# Editing a minibinder against a bacterial peptidyl-prolyl cis-trans isomerase

The target is a bacterial peptidyl-prolyl cis-trans isomerase.

Target sequence: MPAATETEAATPAPGSPTMAVFRSIQELQMTVVTTDSGLKYEELTEGTGAEAKSGQSVTVHYTGWLTDGQKFDSSKDRNDPFVFVLGGGMVIKGWDEGVQGMKVGGTRRLTIPAALGYGARGAGGVIPPNATLVFEVELLAV

Starting binder sequence: DEEFEEARDEFMEELKEELEEFAEENPEDFTEKLYQIAYERLMEFFKNYPDFDEDERGALFMETLLFLRFLLKKR

Here is the predicted structure of the unmutated complex.
Amino acid sequence: MPAATETEAATPAPGSPTMAVFRSIQELQMTVVTTDSGLKYEELTEGTGAEAKSGQSVTVHYTGWLTDGQKFDSSKDRNDPFVFVLGGGMVIKGWDEGVQGMKVGGTRRLTIPAALGYGARGAGGVIPPNATLVFEVELLAV
Amino acid sequence: DEEFEEARDEFMEELKEELEEFAEENPEDFTEKLYQIAYERLMEFFKNYPDFDEDERGALFMETLLFLRFLLKKR
């Protein structure tokens, strides 16, 4: 079993006590997937609508934090959903990978290592060098 | 490549200065123009550096968007 992250079984999204009750040895870390690139993602809410695929224009709401909990951006604070072409290289690599396969109505938490984010350079004044990023991304439309 | 990294850093610094100056000179009605300027400059930079790492392209786009949102919030 992967160590570490307390299994997120008590994860507040969707806040259901049932998540804690259904915890099993395999479920202690089941909601967190680590891909070959090092991206981690967790389905906070599984969507029921259309699946997001590379090449599609997708609409999301998102909030991004540094690992110390500092929020650096949120489309929700602006009430301004963000639109981008999935897999088009117009967002950080962790997004182009991490949004694929989401279904409309769903929310994922993405934990993005620096190599899939802003790297050793960071983003001046906002993202420090070598930062791991945490995003919650809600897919609104495809 | 150190030469590319210097060109990238210089480009981003110059782009942010240009966007900041434009925003100061145009206090209203120019939000879409700011995005247009940013997009055109980024696309031209990528054309001039065709060996540019695809991974970094998206990071530069998102960094620029963060900066624009910061500029627009201050207004």

Every structure and binding outcome described here is computed rather than measured.

## 1. Glu54Lys/Leu65Arg/Arg69Ser

Predicted binding increases with Glu54Lys/Leu65Arg/Arg69Ser, all in the binder's third helix. Arg65 keeps leucine's packing on target Phe82, hydrogen-bonds to Tyr62, and engages Asp80 through a salt bridge and a backbone hydrogen bond. Ser69 gives up arginine's bond to target Tyr62 and replaces its salt bridge to Asp73 with a hydrogen bond. Position 54 has no stable contact before or after.

Binder Tyr35 also gains a hydrogen bond to target Asp80, and binder Leu66 now packs against target Phe72 and Val126. Arginine may be better placed at 65, where it serves both aromatic and acidic neighbors. All three edits are carried forward.

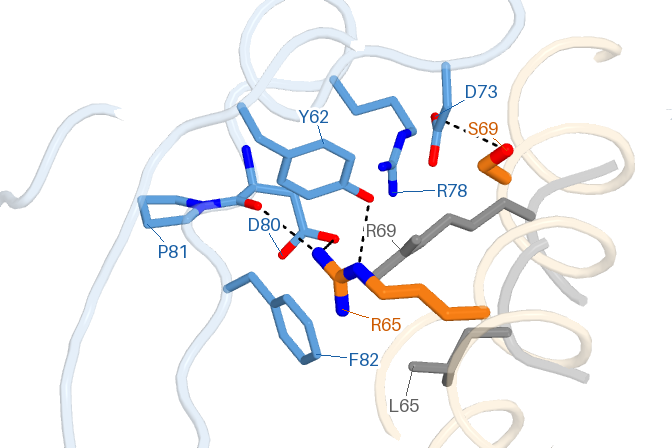
Leu65Arg and Arg69Ser with target Tyr62, Asp73, Arg78, Asp80 and Phe82, showing old side chains in gray, new ones in orange and target residues in blue. Each close-up shows one of several predicted models, with close polar atoms joined by dashes; only those that persist from model to model count as bonds in the text.

## 2. Tyr39Val/Glu63His/Phe70Val

With Tyr39Val/Glu63His/Phe70Val, the binder's modelled hold on the target loosens. His63 preserves glutamate's packing on target Ala123 and its hydrogen bond to the Gly124 backbone. Val39, in the second helix, loses a faint contact with target Met90, while Val70 begins to graze Val126. Binder Tyr35 loses its bond to target Asp80, which may contribute. The edits are discarded.

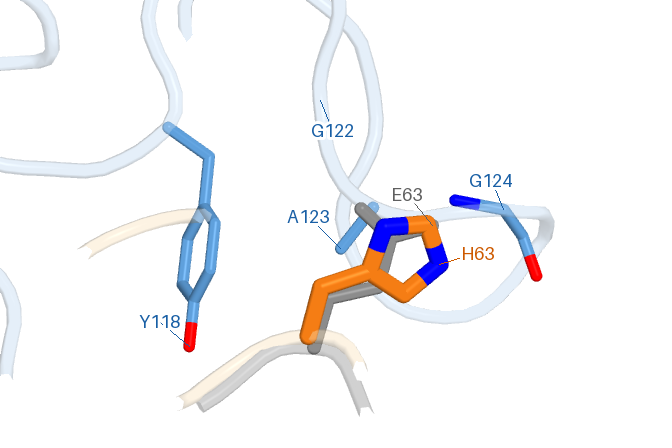
Glu63His with target Tyr118, Gly122, Ala123 and Gly124.

## 3. Arg8Tyr/Tyr35Lys

Arg8Tyr/Tyr35Lys is predicted to disfavor complex formation. Tyr8, in the first helix, still lies against target Arg121 but removes a like-charge pairing, and Lys35 turns the hydrogen bond to target Asp80 into a salt bridge. Both look electrostatically sensible, yet binder Leu66 loses target Val126 and binder Ser69 loses its bond to Asp73. Neither edit is kept.

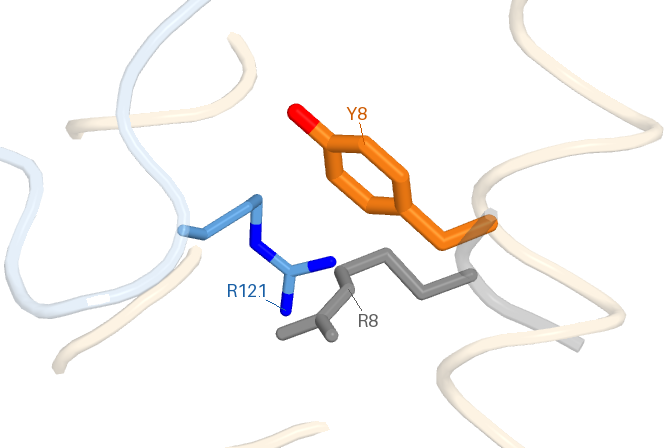
Arg8Tyr beside target Arg121.

## 4. Arg8Tyr/Tyr35Lys/Ala59Pro

With Arg8Tyr/Tyr35Lys/Ala59Pro, the binder is expected to grip the target worse than the best design so far. Tyr8 and Lys35 behave as in variant 3, and Pro59 packs on target Tyr118 as alanine does. Proline can strain a helix, but the other two edits lower the prediction without it, so its own effect is unclear. The variant is set aside.

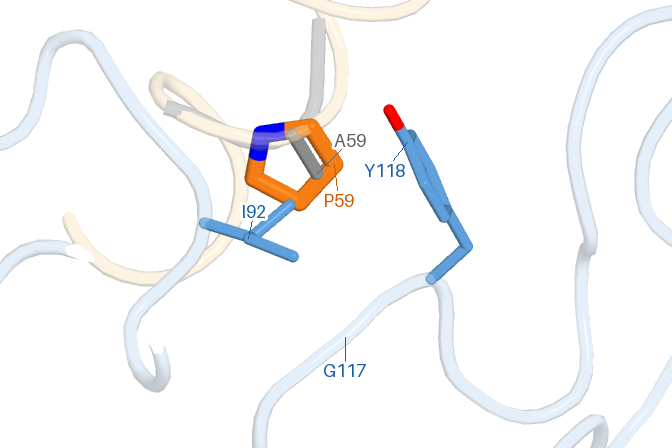
Ala59Pro with target Ile92, Gly117 and Tyr118.

## 5. Tyr35Lys/Arg57Asn/Glu63Leu

For this binder, Tyr35Lys/Arg57Asn/Glu63Leu greatly hinders predicted binding. The complex cannot be modelled reliably, so the new contacts are unknown. In the best design so far, Tyr35 bonds to target Asp80, Arg57 brushes Gly89, and Glu63 bonds to the Gly124 backbone. Leucine's side chain cannot make that last bond, one possible cause of the drop. The edits are rejected.

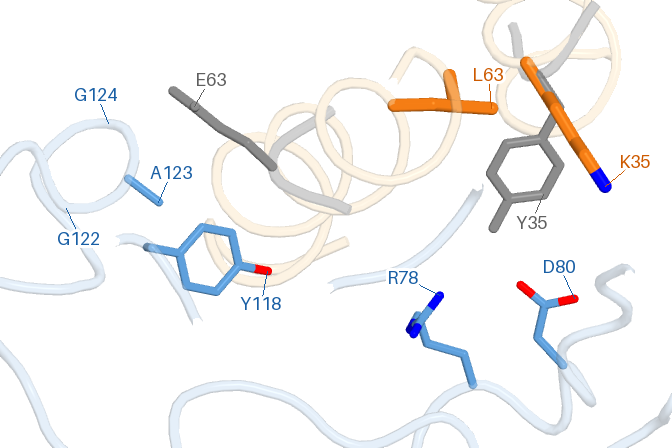
Glu63Leu and Tyr35Lys laid onto the earlier design's pose, with target Asp80, Ala123 and Gly124.

## 6. Asp9Asn/Phe61Asp

Computed binding falls sharply with Asp9Asn/Phe61Asp, and no dependable bound arrangement emerges. Asn9 lacks the charge that aspartate pairs with target Arg121. Asp61 puts a short, charged side chain where phenylalanine rests on the hydrophobic target Met90. Either loss could be costly, and neither edit is retained.

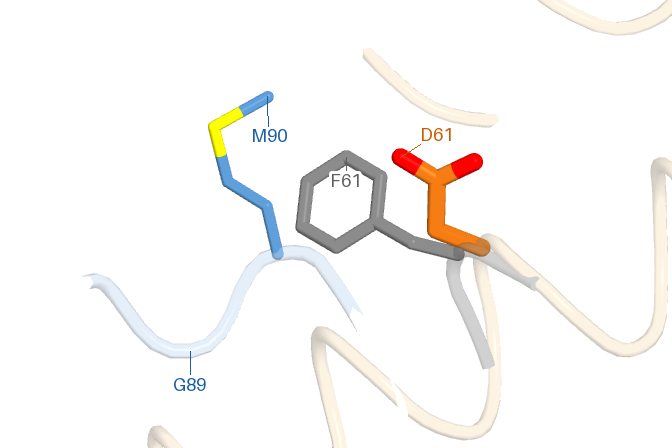
Phe61Asp with target Gly89 and Met90.

## 7. Glu63Asp/Arg65Gln

With Glu63Asp/Arg65Gln, the predicted hold loosens greatly. Asp63 keeps the contacts with target Ala123 and Gly124 and adds a salt bridge to Arg121, although binder Lys16 also approaches that positive charge. Gln65 retains only the packing on target Phe82. Losing arginine's bonds to target Tyr62 and Asp80 seems the likelier cause. The variant is dropped.

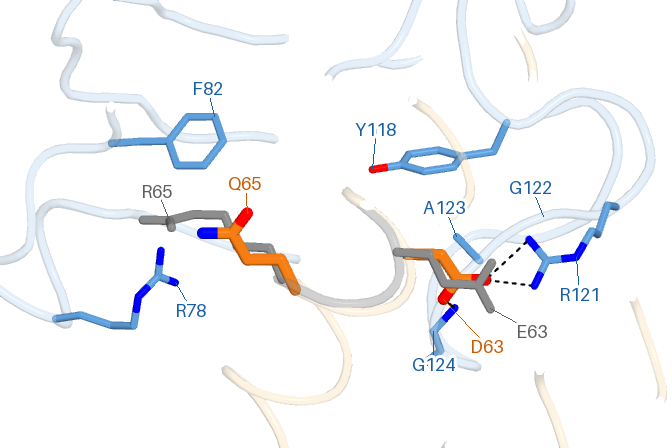
Glu63Asp and Arg65Gln with target Phe82, Arg121, Ala123 and Gly124.

## 8. Met62Ile/Leu66Met/Lys73His

Met62Ile/Leu66Met/Lys73His is computed to strongly disfavor complex formation, leaving the binder's placement uncertain. In the best design so far, Met62 nestles among target Val91, Ile92, Trp95 and Tyr118, Leu66 meets Phe72, Asp73 and Val126, and Lys73 has no lasting contact. The edits at 62 and 66 conserve hydrophobicity, suggesting that side-chain shape matters here too. None is kept.

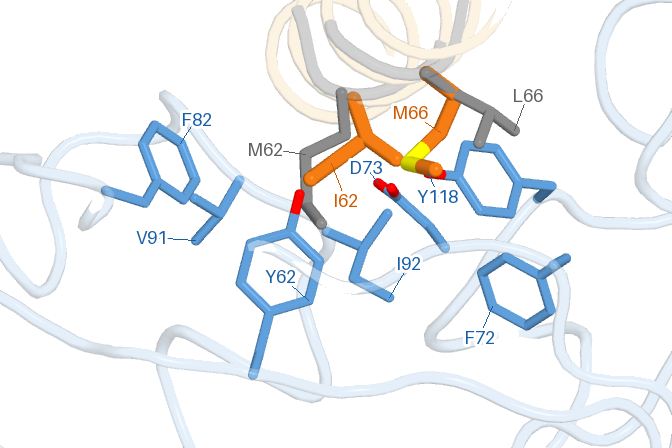
Met62Ile and Leu66Met laid onto the earlier design's pose, with target Phe72, Asp73, Val91, Ile92 and Tyr118.

## 9. Arg8Tyr/Arg41Phe/Arg65Leu

With Arg8Tyr/Arg41Phe/Arg65Leu, the binder is predicted to grip far worse. Tyr8 again rests on target Arg121, and position 41, in the second helix, stays clear of the target. Leu65 keeps the packing on target Phe82 but cannot bond to Tyr62 or Asp80. As in variant 7, packing alone appears a poor substitute for arginine's polar contacts. The edits are discarded.

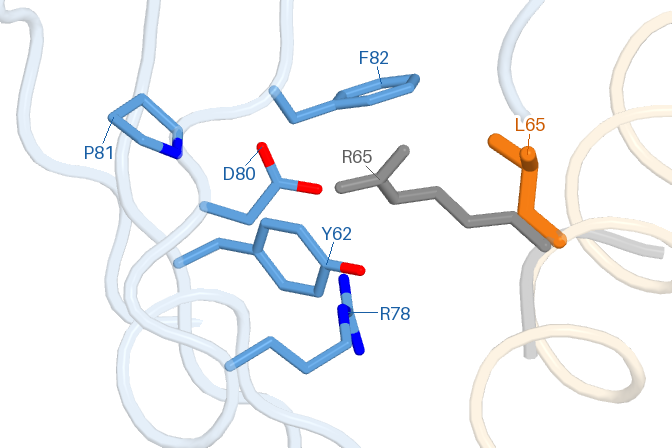
Arg65Leu with target Tyr62, Asp80 and Phe82.

## 10. Glu5Gln/Asp9Arg

For this binder, Glu5Gln/Asp9Arg hinders modelled binding. Gln5 gains a hydrogen bond to target Arg121, while Arg9 loses aspartate's salt bridge to it and finds no other partner. Binder Glu56 pairs with target Arg121 instead. Making the first helix more positive plausibly suits this arginine poorly. The best design so far stands.

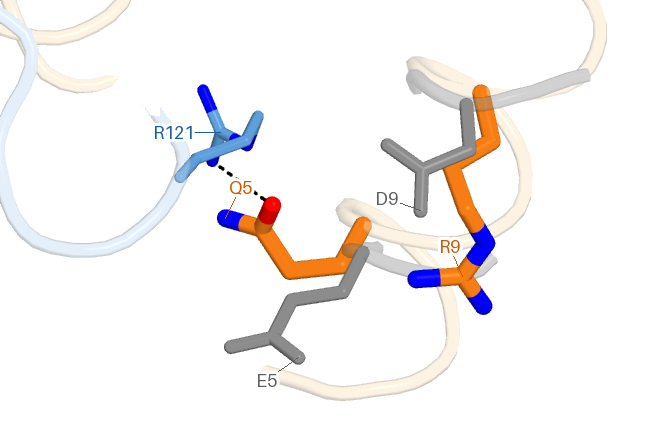
Glu5Gln and Asp9Arg beside target Arg121.

## 11. Asp55Ser/Ala59Arg/Arg65Phe

Expected binding decreases with Asp55Ser/Ala59Arg/Arg65Phe. Arg59 keeps target Tyr118 and adds hydrogen bonds to the Ala115 and Gly117 backbones. However, Ser55 touches target Lys93 without the former salt bridge, and Phe65 retains only the packing on Phe82. Binder Tyr35 also releases target Asp80. The lost polar contacts apparently outweigh the new ones, and the variant is set aside.

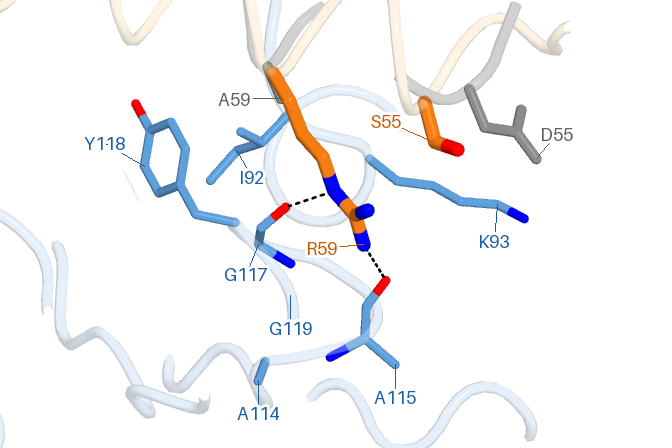
Ala59Arg and Asp55Ser with target Lys93, Ala115, Gly117 and Tyr118.

## 12. Glu5Asp/Phe70Ile

With Glu5Asp/Phe70Ile, the computed hold on the target tightens. Position 5 stays acidic and has no persistent contact in either form. Ile70 lightly touches target Val126, which phenylalanine does not, but so does Val70 in the weaker-ranked variant 2. The contacts therefore do little to explain the gain. Both edits join the best design so far.

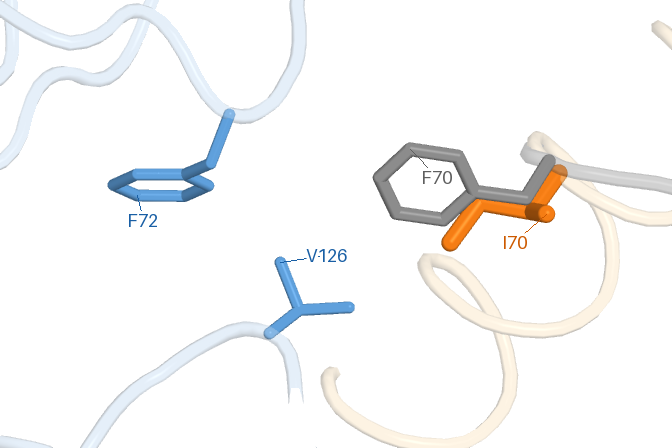
Phe70Ile with target Phe72 and Val126.

## 13. Arg8Tyr/Lys73Arg

Arg8Tyr/Lys73Arg is expected to disfavor complex formation. Tyr8 keeps the packing on target Arg121, while Arg73, late in the third helix, brings a positive charge near target Arg78. Binder Asp5 gains a salt bridge to target Arg121, but binder Glu63 loses one there, and binder Asp55 loses its bridge to Lys93. These shifts may explain the decline. The pair is rejected.

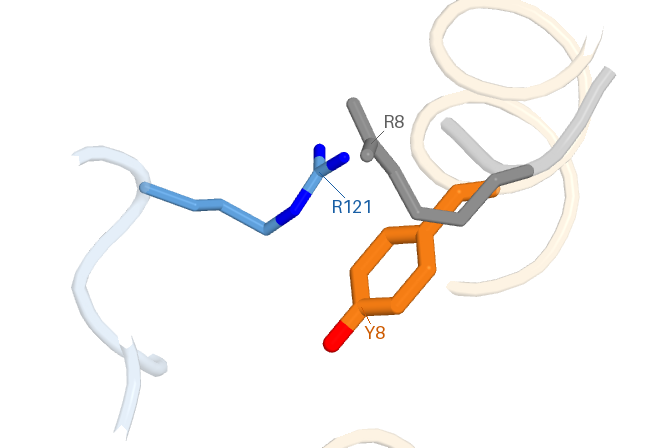
Arg8Tyr beside target Arg121.

## 14. Asp55Tyr/Met62Phe

With Asp55Tyr/Met62Phe, the modelled grip is much worse. Tyr55 packs on target Lys93 but cannot form a salt bridge. Phe62 keeps methionine's hydrophobic partners and adds target Phe82, while binder Glu63 loses its bond to the Gly124 backbone. The rigid ring may shift the helix, although the lost charge pair could matter as much. Neither edit is kept.

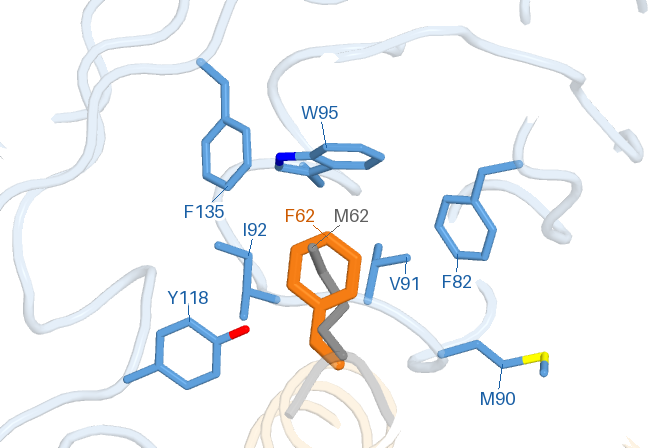
Met62Phe with target Phe82, Val91, Ile92, Trp95 and Tyr118.

## 15. Ala7Leu/Asp29Ala/Lys73Arg

For this binder, Ala7Leu/Asp29Ala/Lys73Arg helps predicted binding. Positions 7, in the first helix, and 29, in the following loop, remain off the interface, and Arg73 only skims target Phe72 and Arg78.

The clearer changes lie elsewhere. Binder Lys54 now bonds to the target Gly87 backbone and packs on Gly88 and Gly89, and binder Arg65 no longer lies close to target Arg78. The gain may reflect a subtle reseating of the binder, and no single edit can be credited. All three are carried forward.

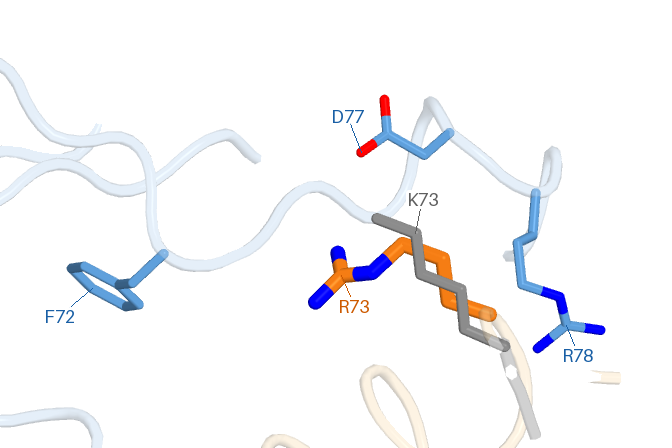
Lys73Arg with target Phe72, Asp77 and Arg78.

## 16. Arg8Tyr/Ala29Asp/Tyr35Lys

Predicted binding decreases with Arg8Tyr/Ala29Asp/Tyr35Lys. Tyr8 stays on target Arg121, Asp29 makes no contact, and Lys35 trades tyrosine's packing and hydrogen bond for a salt bridge to target Asp80. Binder Asp5 and Glu56 both pair with target Arg121, but binder Lys54 leaves the target's Gly87–Gly89 loop. The added salt bridges do not seem to compensate, and the variant is dropped.

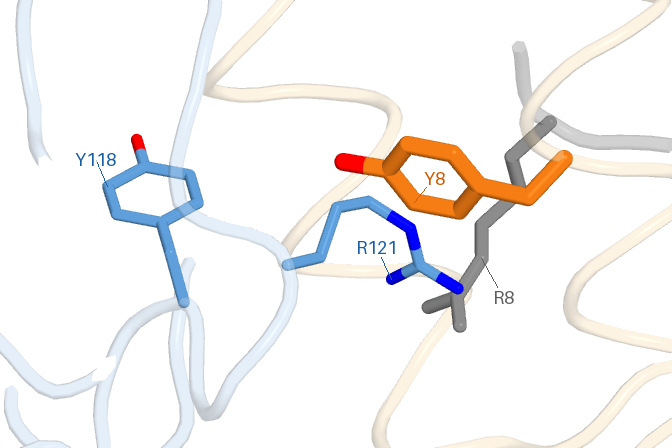
Arg8Tyr with target Tyr118 and Arg121.

## 17. Arg8Tyr/Phe30Val

With Arg8Tyr/Phe30Val, the expected hold loosens greatly. Tyr8 still packs on target Arg121, whose salt bridge passes from binder Asp9 to Asp5. Binder Lys54 loses target Gly87 and Gly88, and binder Arg65 again nears target Arg78. Loop position 30 has no stable target contact either way, so shrinking it may disturb the binder's own packing. The edits are discarded.

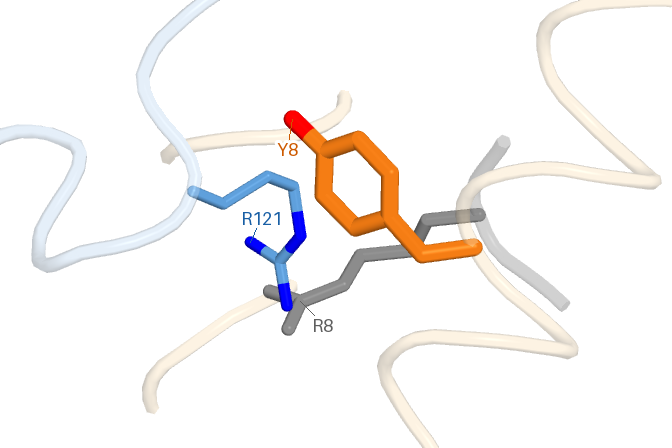
Arg8Tyr beside target Arg121.

## 18. Phe4Leu/Lys33Glu

Phe4Leu/Lys33Glu is predicted to leave complex formation essentially unaffected. Neither position, in the first and second helices respectively, engages the target before or after. Around target Arg78, binder Ser69 gains a hydrogen bond, Leu72 loses its packing and Arg65 brings its like charge closer, changes that may offset one another. The edits are not adopted.

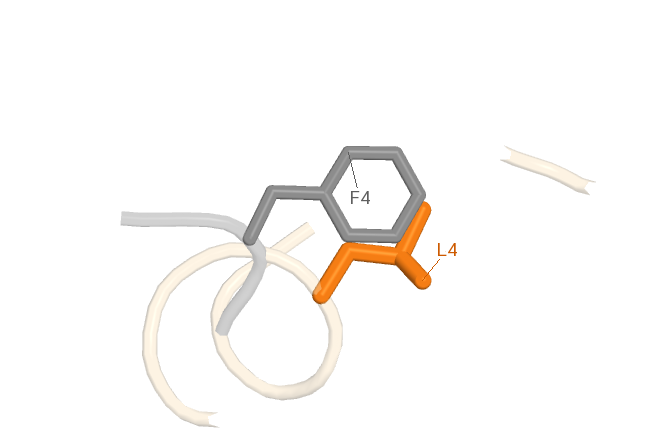
Phe4Leu, with no target residue close enough to be drawn.

## The final design

Variant 15 is the overall best, with a confidently modelled interface and much better predicted binding than the starting design. It carries Glu5Asp/Ala7Leu/Asp29Ala/Glu54Lys/Leu65Arg/Arg69Ser/Phe70Ile/Lys73Arg.

Final binder sequence: DEEFDELRDEFMEELKEELEEFAEENPEAFTEKLYQIAYERLMEFFKNYPDFDKDERGALFMETRLFLSILLRKR

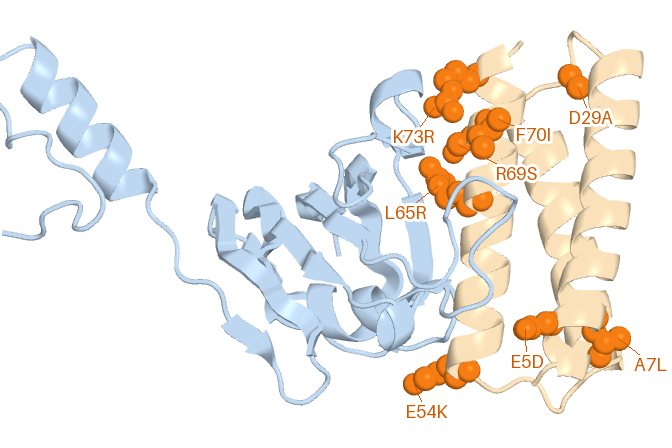
The final complex, with the target in pale blue, the binder in pale orange and side chains that differ from the start as orange spheres.

## What this target wants from a binder

Every variant combines several edits, so preferences at single positions are inferences. The predictions favor a helix with a well-fitted hydrophobic center. Binder Met62 sits among target Val91, Ile92, Trp95, Tyr118 and Phe135, flanked by Phe61 on target Met90 and Leu66 on target Phe72, Val126 and Ile127. Variants that alter these residues all fare far worse, even when the replacement is hydrophobic.

Around that center, the predictions favor specific polar partners. Arginine at binder position 65 links target Tyr62, Asp80 and Phe82, whereas glutamine, leucine and phenylalanine keep only the packing. Binder Tyr35 also holds target Asp80, and binder Ser69 bonds to target Asp73. Acidic side chains suit the target's basic residues, with binder Asp55 facing Lys93 and binder Asp9 and Glu63 facing Arg121. Binder Lys54 and Gly58 bond to the backbone of the target's glycine-rich loop.

The predictions argue against removing these charge pairs or shrinking binder Phe30. Variants containing Arg8Tyr or Tyr35Lys also consistently rank lower, although these edits remove a like-charge pairing and add a salt bridge, respectively. An attractive local contact is best judged alongside what the rest of the interface loses.